# Refining a nanobody against a HIT domain-containing protein

The target, a HIT domain-containing protein: MVDDCIFCKIIAGDIPSSKVYEDEEILAFLDISQVTPGHTLVVPKKHARNLLEMDETATAQLFARVSKVAKKVEAATQAKGMNIISNMEEVSGQTVFHTHIHIIPRYSDQDELAISFTEHEPNFDQLATLADKIQNS

The starting nanobody: QVQLVESGGGLVQPGGSLRLSCAASGSSSKLYLMGWYRQAPGEQRESVASMYYVGLAFYADSVKGRFTISRDNAKNTVALQMNSLKPEDTAVYYCHAVVQVRGRSIDYWGQGTQVTVSS

Computed backbone of the complex, before any changes:
């Protein structure tokens, strides 16, 4: 537990939340912003800054519960789709430094969640070079 | 640096009402959560009611239906309307606020105001 982490405080019960699932390793509760109805956070109870700080076993446990909670959210909301998002570091939009997985139910392509990408022309030599660099890191 | 100042405590008969108010000063950031805790002599401090900036409120089971929390975000104030007061509500009531700055949360506490419910 980290004293200045708001998710650790929620896990400890020091700050209230709308809980939807809990076990020994994981807590899931509603995000107060409700980007879409049913927007849920799944967090490991053991503090970690984000996924880059977590070992493989903890990561596997987390994602098994993400799938379980996503099914519960779908059944309750009748969502037609979902986005699963985890922001790692400030540049990617992380504002609470405790690993959390967003489950954002989707109901239409006109939702208030917009995700866009800028595609580039392929460069196969650069792809091969980058793949090798990542493989050997 | 946030300072919290409570007011509205006092002595009241069972079945009576009191309204606590808390004003926050010195914050340049949103007060993510504001609320009230209480502590009776010899007991642990317990949450009474809390309200997120967006208006979502939570209550202890022992006060549901009798207490109402409200916030004025423009003035950075939180209030607790306490109705149908019981002797077991006697405690020091503390204002609580949480500020989130650059991924960290900081708790602030008021000095406390005494509420006494007795004949």
């Amino acid at each position: 537990m980290v004293d200045d982490c708001i998710f650790c405080k929620i896990i400890a019960g020091d700050i209230p939340s709308s809980k939807v699932y809990e076990d020994e390793e994981i807590l899931a509760f509603l995000d107060i912003s409700q980007v879409t109805p049913g927007h849920t956070l799944v967090v490991p109870k053991k503090h970690a800054r984000n996924l880059l700080e977590m070992d493989e076993t903890a990561t596997a446990q987390l994602f098994a519960r993400v799938s379980k909670v996503a099914k519960k959210v779908e059944a309750a909301t009748q969502a037609k789709g979902m986005n699963i998002i985890s922001n790692m570091e400030e540049v990617s939009g992380q504002t609470v430094f405790h690993t959390h997985i967003h489950i954002i139910p989707r109901y239409s392509d006109q939702d208030e969640l917009a995700i866009s990408f800028t595609e580039h022309e392929p460069n196969f030599d650069q792809l091969a070079t980058l793949a090798d660099k990542i493989q050997n890191s | 640096q946030v300072q919290l100042v409570e007011s509205g405590g006092g002595l009241v008969q069972p079945g009576g009402s009191l309204r606590l108010s808390c004003a926050a000063s010195g914050s340049s950031s949103k007060l993510y959560l504001m609320g009230w805790y209480r502590q009776a002599p010899g007991e642990q401090r317990e949450s009474v009611a809390s309200m997120y900036y967006v208006g979502l409120a939570f209550y202890a089971d022992s006060v549901k239906g009798r207490f109402t929390i409200s916030r004025d975000n423009a003035k950075n104030t939180v209030a607790l309307q306490m109705n149908s007061l019981k002797p077991e509500d006697t405690a020091v009531y503390y204002c609580h606020a949480v500020v989130q700055v650059r991924g960290r949360s900081i708790d602030y506490w008021g000095q406390g105001t005494q509420v006494t419910v007795s004949s």

The site combined a helical stretch of the target (Ile6, Lys9, Ile10) with loops bearing Asp4, Ile15 through Ser18, Ile32, Ser33, Thr95 and Phe97. The nanobody approached it mainly through its binding loops, CDR1, CDR2 and CDR3. Numbering is sequential along each chain and follows no antibody scheme.

All structures and outcomes here were computed, and none came from an assay. A script chose the replacements, making each set on the running best.

## CDR2 and CDR3

The first design combined V54L and Q100L, and predicted binding went up sharply. In CDR2, Val54 had rested against target Ile32, and the longer leucine also reached target Ser33. In CDR3, Leu100 traded glutamine's hydrogen bond to the target's Thr95 backbone for contact with target Ile6, and binder Gly103 lost its backbone bond to that threonine too. Added nonpolar contact may have outweighed those bonds, though neither replacement was tested alone. Both were carried forward.

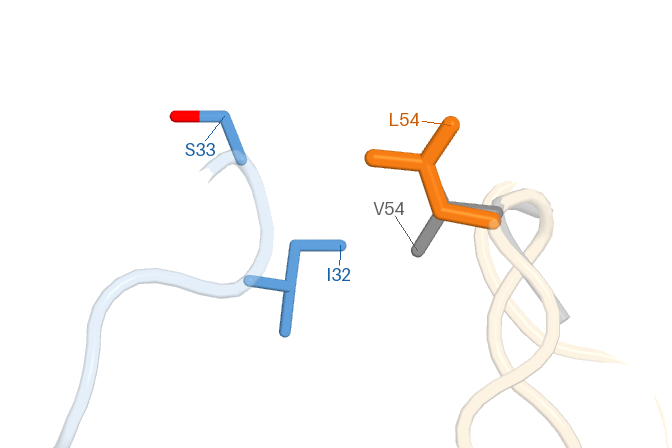
V54L near target Ile32 and Ser33, with the old side chain gray, the new one orange and target residues blue. In every panel, a dashed line is a polar contact in that particular model; the discussion ignores those that don't recur across predictions.

My read on Y52F with V98F: probably a large loss in predicted affinity. Binder Tyr52 had hydrogen-bonded to the target's Pro16 backbone and leaned on its Ile32, while binder Val98 only grazed target Ile6 and Ile15. The variant could not be placed reliably, so the missing hydroxyl and crowding at position 98 were only possible causes.

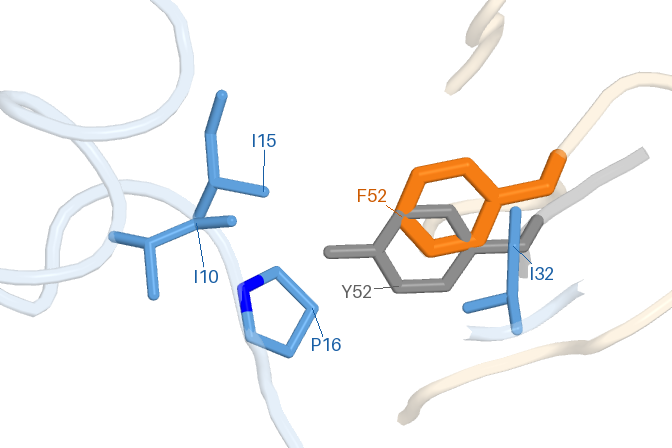
Y52F with target Ile10, Ile15, Pro16 and Ile32.

The design carrying Y53L, L100G, R104Q and S105T was predicted to perform far worse than the running best. Binder Tyr53 and Leu100 had covered target Ile32 and Ile6, respectively. Binder Arg104 had formed a salt bridge with target Asp4, and binder Ser105 had hydrogen-bonded to target Asp4 and Lys9. With so much disturbed and no dependable model of the complex, no single replacement could be blamed.

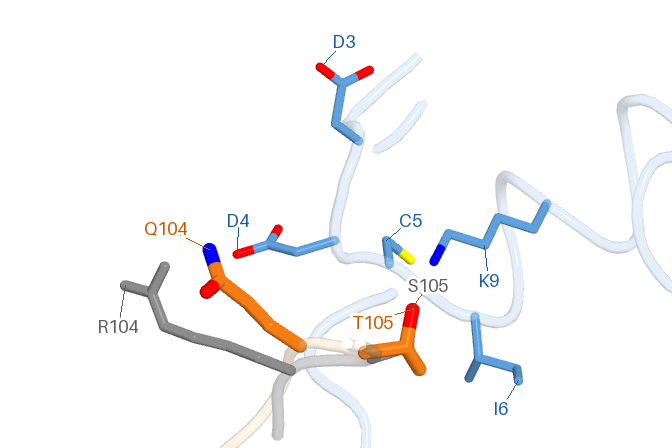
S105T and R104Q, laid onto the earlier pose, near target Asp4, Ile6 and Lys9.

After V98I, the binder showed a predicted gain in affinity over the running best. Valine had only brushed target Ile6 and Ile15, whereas isoleucine, one carbon larger, settled against both. It probably filled a small hydrophobic gap beside CDR3, and it was kept.

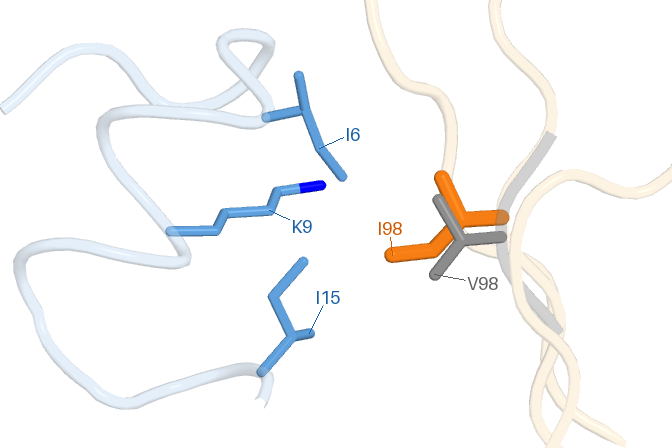
V98I with target Ile6, Lys9 and Ile15.

R102E with S105G made for a worse binder in the predictions. Binder position 102 skimmed target Phe97 with either charge. Gly105 preserved the backbone-to-backbone bond with target Asp4 but lacked serine's other hydrogen bonds, to the target's Asp4 backbone and Lys9, and its contact with target Ile6. Those losses seemed the likelier cause, even though binder Ile98 gained contact with that lysine.

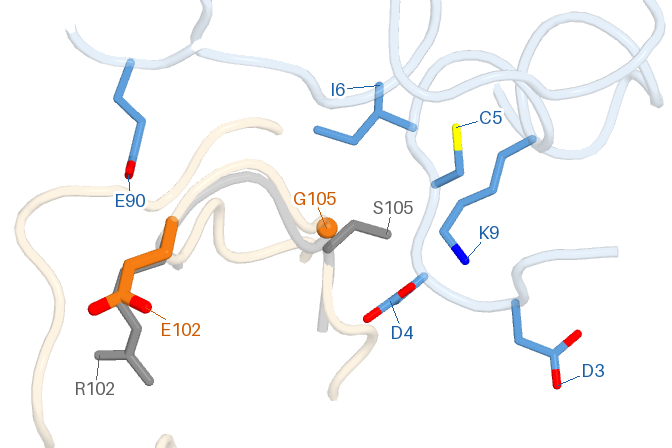
S105G and R102E with target Asp4, Ile6, Lys9 and Glu90.

## CDR1 and the CDR2 face

Consider K30R. Relative to the running best, predicted affinity was neither raised nor lowered appreciably. Neither positive side chain made lasting contact with the target from this CDR1 position, and lysine stayed.

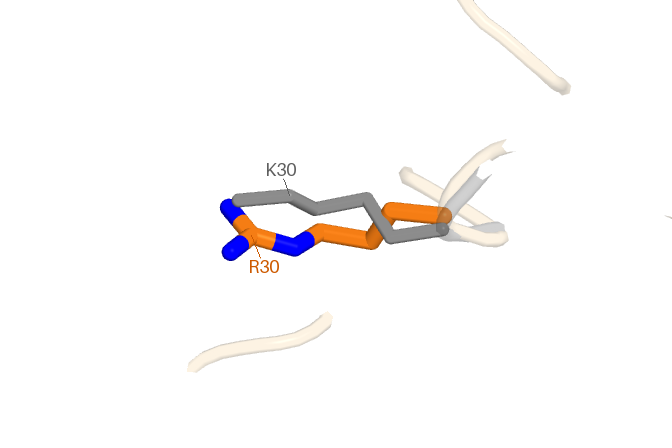
K30R, with no target residue close enough to draw.

With F58R in the binder, predicted binding went down steeply. The Phe58 ring in CDR2 had lain against target Pro16 and Ser17, and the arginine variant found no convincing placement. Aromatic rings pair well with proline, and a flexible, charged chain was probably a poor substitute.

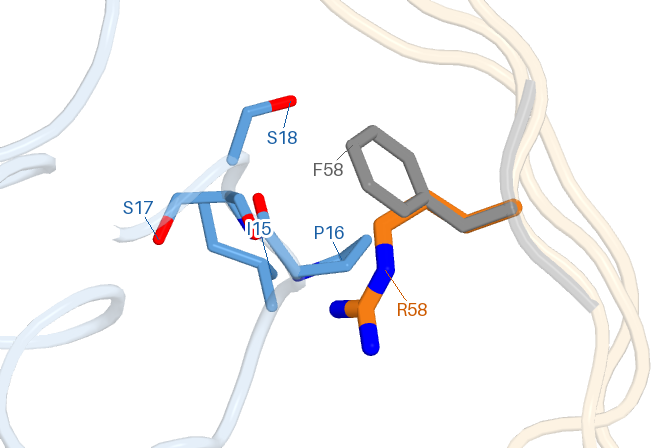
F58R, laid onto the earlier pose, near target Ile15, Pro16, Ser17 and Ser18.

My read on Y52M: probably a large loss in computed affinity. No reliable complex emerged, and this time the replacement of binder Tyr52 stood alone. Methionine is hydrophobic, but it offers neither a ring for target Ile32 nor a hydroxyl for the target's Pro16 backbone, suggesting that one or both mattered.

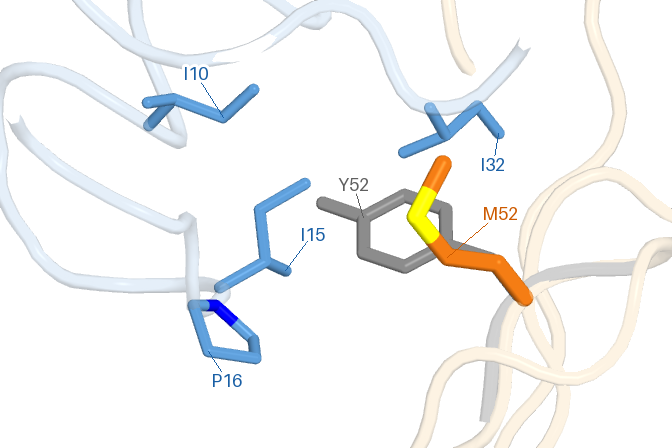
Y52M, laid onto the earlier pose, near target Ile10, Ile15, Pro16 and Ile32.

The design pairing Y52L with L54I was expected to perform far worse than the running best. Its binding geometry was unresolved. Leucine could not supply tyrosine's bond to target Pro16 either, although the differently branched isoleucine might also have upset the fit against target Ile32 and Ser33.

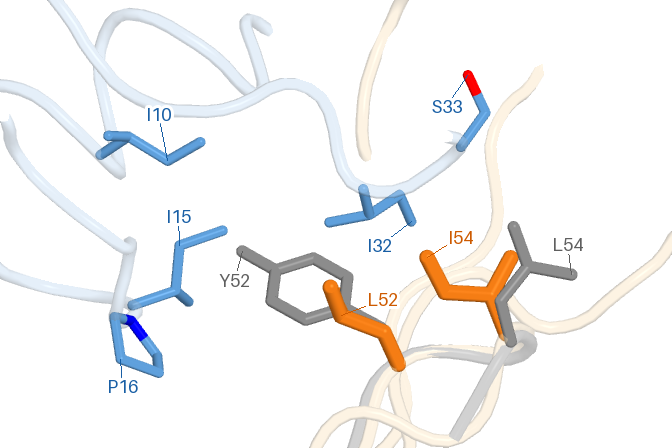
Y52L and L54I, laid onto the earlier pose, near target Pro16, Ile32 and Ser33.

## Across the three loops

After L31P, L54V, L56A and I98V, the binder showed a large loss in modelled affinity. Val54 no longer reached target Ser33, Ala56 gave up light contact with target Ser18 and Ile32, and Val98 held target Ile15 but not Ile6. Binder Tyr53 also slipped off target Ile32, while position 31 had no steady contact either way. Shortening several side chains together probably left the interface underfilled.

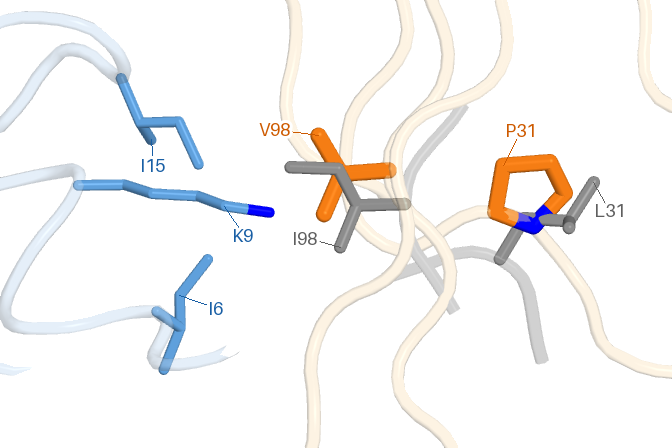
I98V and L31P with target Ile6, Lys9 and Ile15.

R102G with G103K made for a much worse predicted binder. In CDR3, position 102 shifted its faint contact from target Phe97 to Thr95. Lys103 pressed against target Glu90, Thr95 and Phe97, where glycine had only grazed the surface, and binder Leu100 left target Ile6. The contacts alone did not explain so large a drop, though moving a glycine can change which shapes a loop adopts.

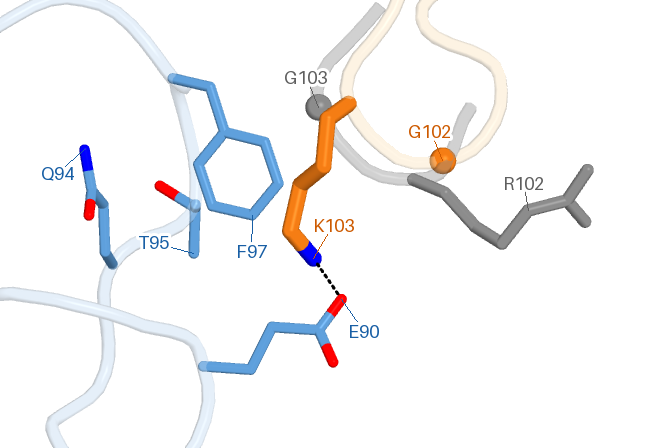
G103K and R102G with target Glu90, Gln94, Thr95 and Phe97.

Consider Y32W with G103S. Predicted affinity was greatly lowered relative to the running best. In CDR1, Tyr32 had spanned target Ile6 and Ile32, but tryptophan kept only Ile6, and binder Ser50 lost contact with target Pro16. Binder Ser103 gained a hydrogen bond to the target's Thr95 backbone and contact with its Phe97. The lost packing or the loss of glycine's flexibility may have outweighed these additions.

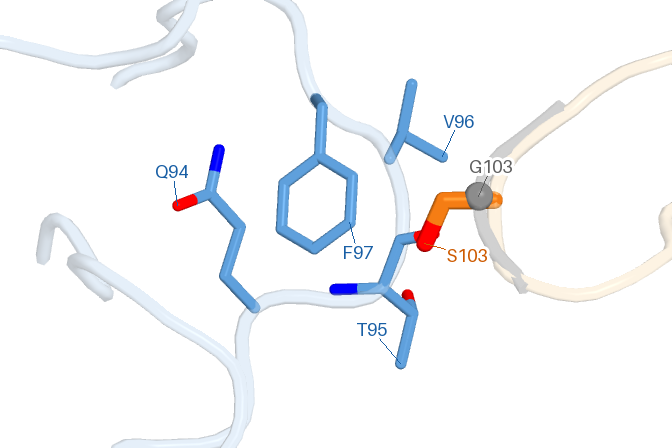
G103S with target Gln94, Thr95, Val96 and Phe97.

With L33K, L54M, L56T and I98V, computed binding fell a long way. No trustworthy arrangement emerged. Binder Leu33 had sat against target Ile15, so lysine plausibly put a charge on a nonpolar patch. The design also undid the favorable V98I and altered both CDR2 leucines near target Ile32, leaving the cause uncertain.

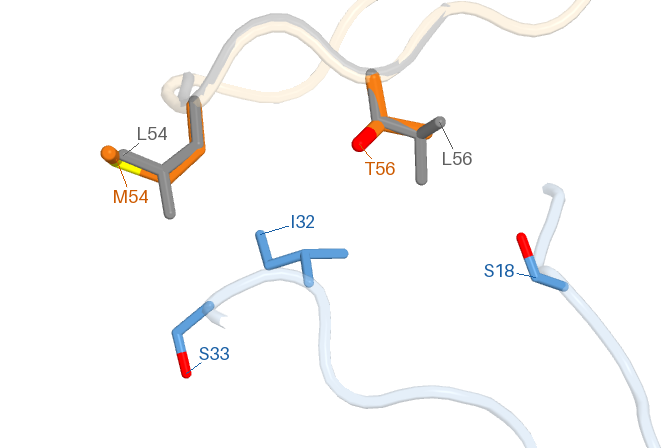
L54M and L56T, laid onto the earlier pose, near target Ser18, Ile32 and Ser33.

My read on L31P, S50T, L54T and F58Y: probably a gain in predicted affinity. Tyr58 kept the ring against target Pro16 and Ser17 and added hydrogen bonds to the backbone and side chain of target Ser18. Thr54 gave up target Ser33 but stayed against Ile32 and bonded to its backbone. Thr50 touched target Pro16 as serine had, Pro31 made no lasting contact, and binder Leu100 came off target Ile6. Adding hydrogen bonds while retaining most of the packing probably helped, but the credit belonged to the group. All four were carried forward.

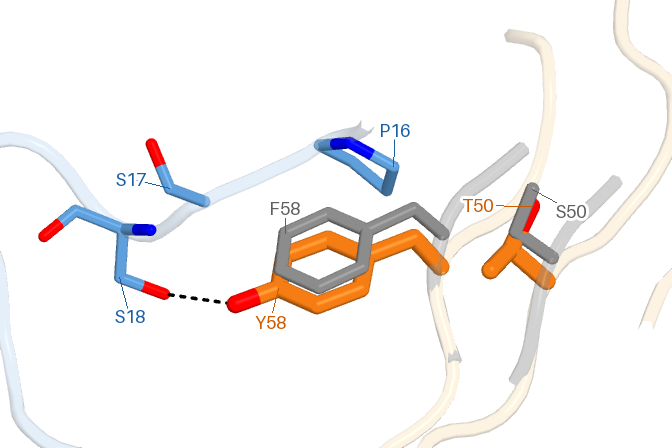
F58Y and S50T with target Pro16, Ser17 and Ser18.

## CDR3 and CDR1

The S105R design was predicted to perform far worse than the running best. Serine had nestled among target Asp4, Ile6 and Lys9, and the arginine variant had no credible bound position. Arginine was probably too bulky there, and the target lysine may have repelled it.

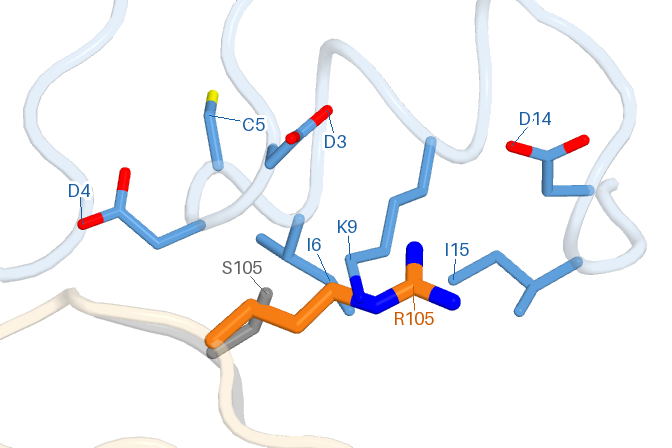
S105R, laid onto the earlier pose, near target Asp4, Ile6, Lys9 and Asp14.

After S29D and V101E, the binder showed rough parity in predicted affinity with the running best. Neither position engaged the target steadily before or after, so the new negative charges probably faced solvent. They were not kept.

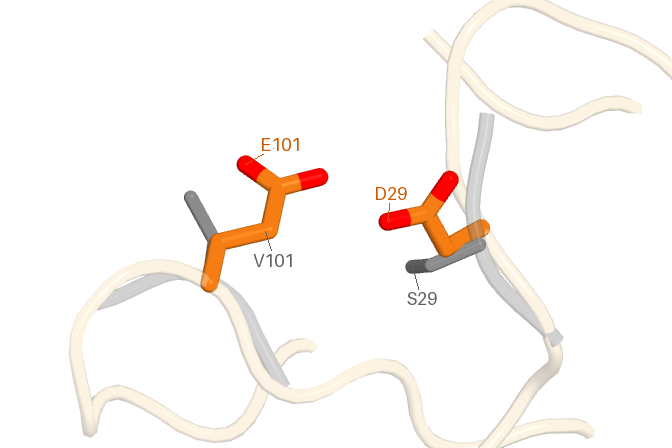
S29D and V101E, with no target residue close enough to draw.

S29D with K30R made for an essentially unchanged binder in the predictions. Both CDR1 positions remained without stable target contacts. Binder Ile98 lost its packing against target Ile15 at no evident cost, and the running best stood.

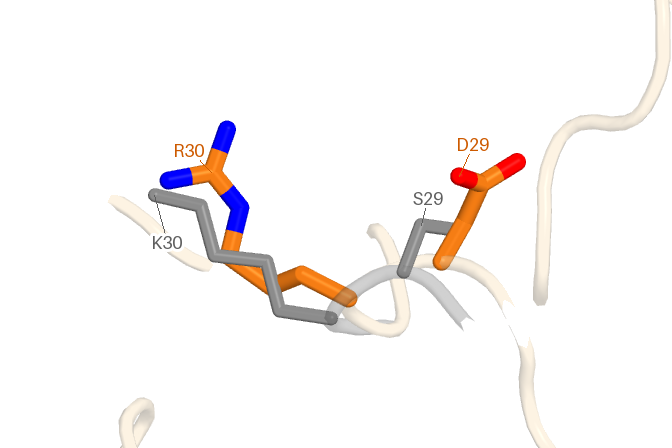
S29D and K30R, with no target residue near enough to show.

## What the target wanted

The best design overall carried L31P, S50T, V54T, F58Y, V98I and Q100L. It was predicted to bind far better than the starting nanobody, with a confidently modelled interface.

Its sequence: QVQLVESGGGLVQPGGSLRLSCAASGSSSKPYLMGWYRQAPGEQRESVATMYYTGLAYYADSVKGRFTISRDNAKNTVALQMNSLKPEDTAVYYCHAIVLVRGRSIDYWGQGTQVTVSS

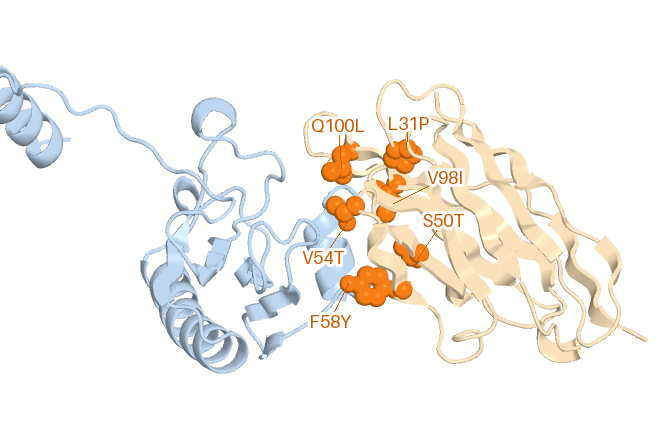
The final complex, with the target pale blue, the binder pale orange and side chains that differ from the start as orange spheres.

The predictions favored close nonpolar cover of the target's isoleucines. Binder Tyr32, Leu33 and Ile98 covered target Ile6 and Ile15, with isoleucine preferred to valine at 98. Binder Tyr32, Tyr52, Tyr53, Thr54 and Leu56 gathered around target Ile32.

They also favored side chains that could pack and hydrogen-bond at once: Tyr52 at target Pro16, the small Ser105 at target Asp4 and Lys9 and, as part of a group, Thr54 at target Ile32 and Tyr58 along target Pro16 to Ser18. Binder Asp107, never varied, supplied a salt bridge to target Lys9.

The predictions argued against replacing binder Tyr52 or putting arginine at 58 or 105. Less directly, they disfavored trimming several hydrophobic side chains, putting lysine at binder position 33 or replacing Gly103 for extra contact near target Phe97. The replacements tried at binder positions 29, 30 and 101 offered no predicted benefit.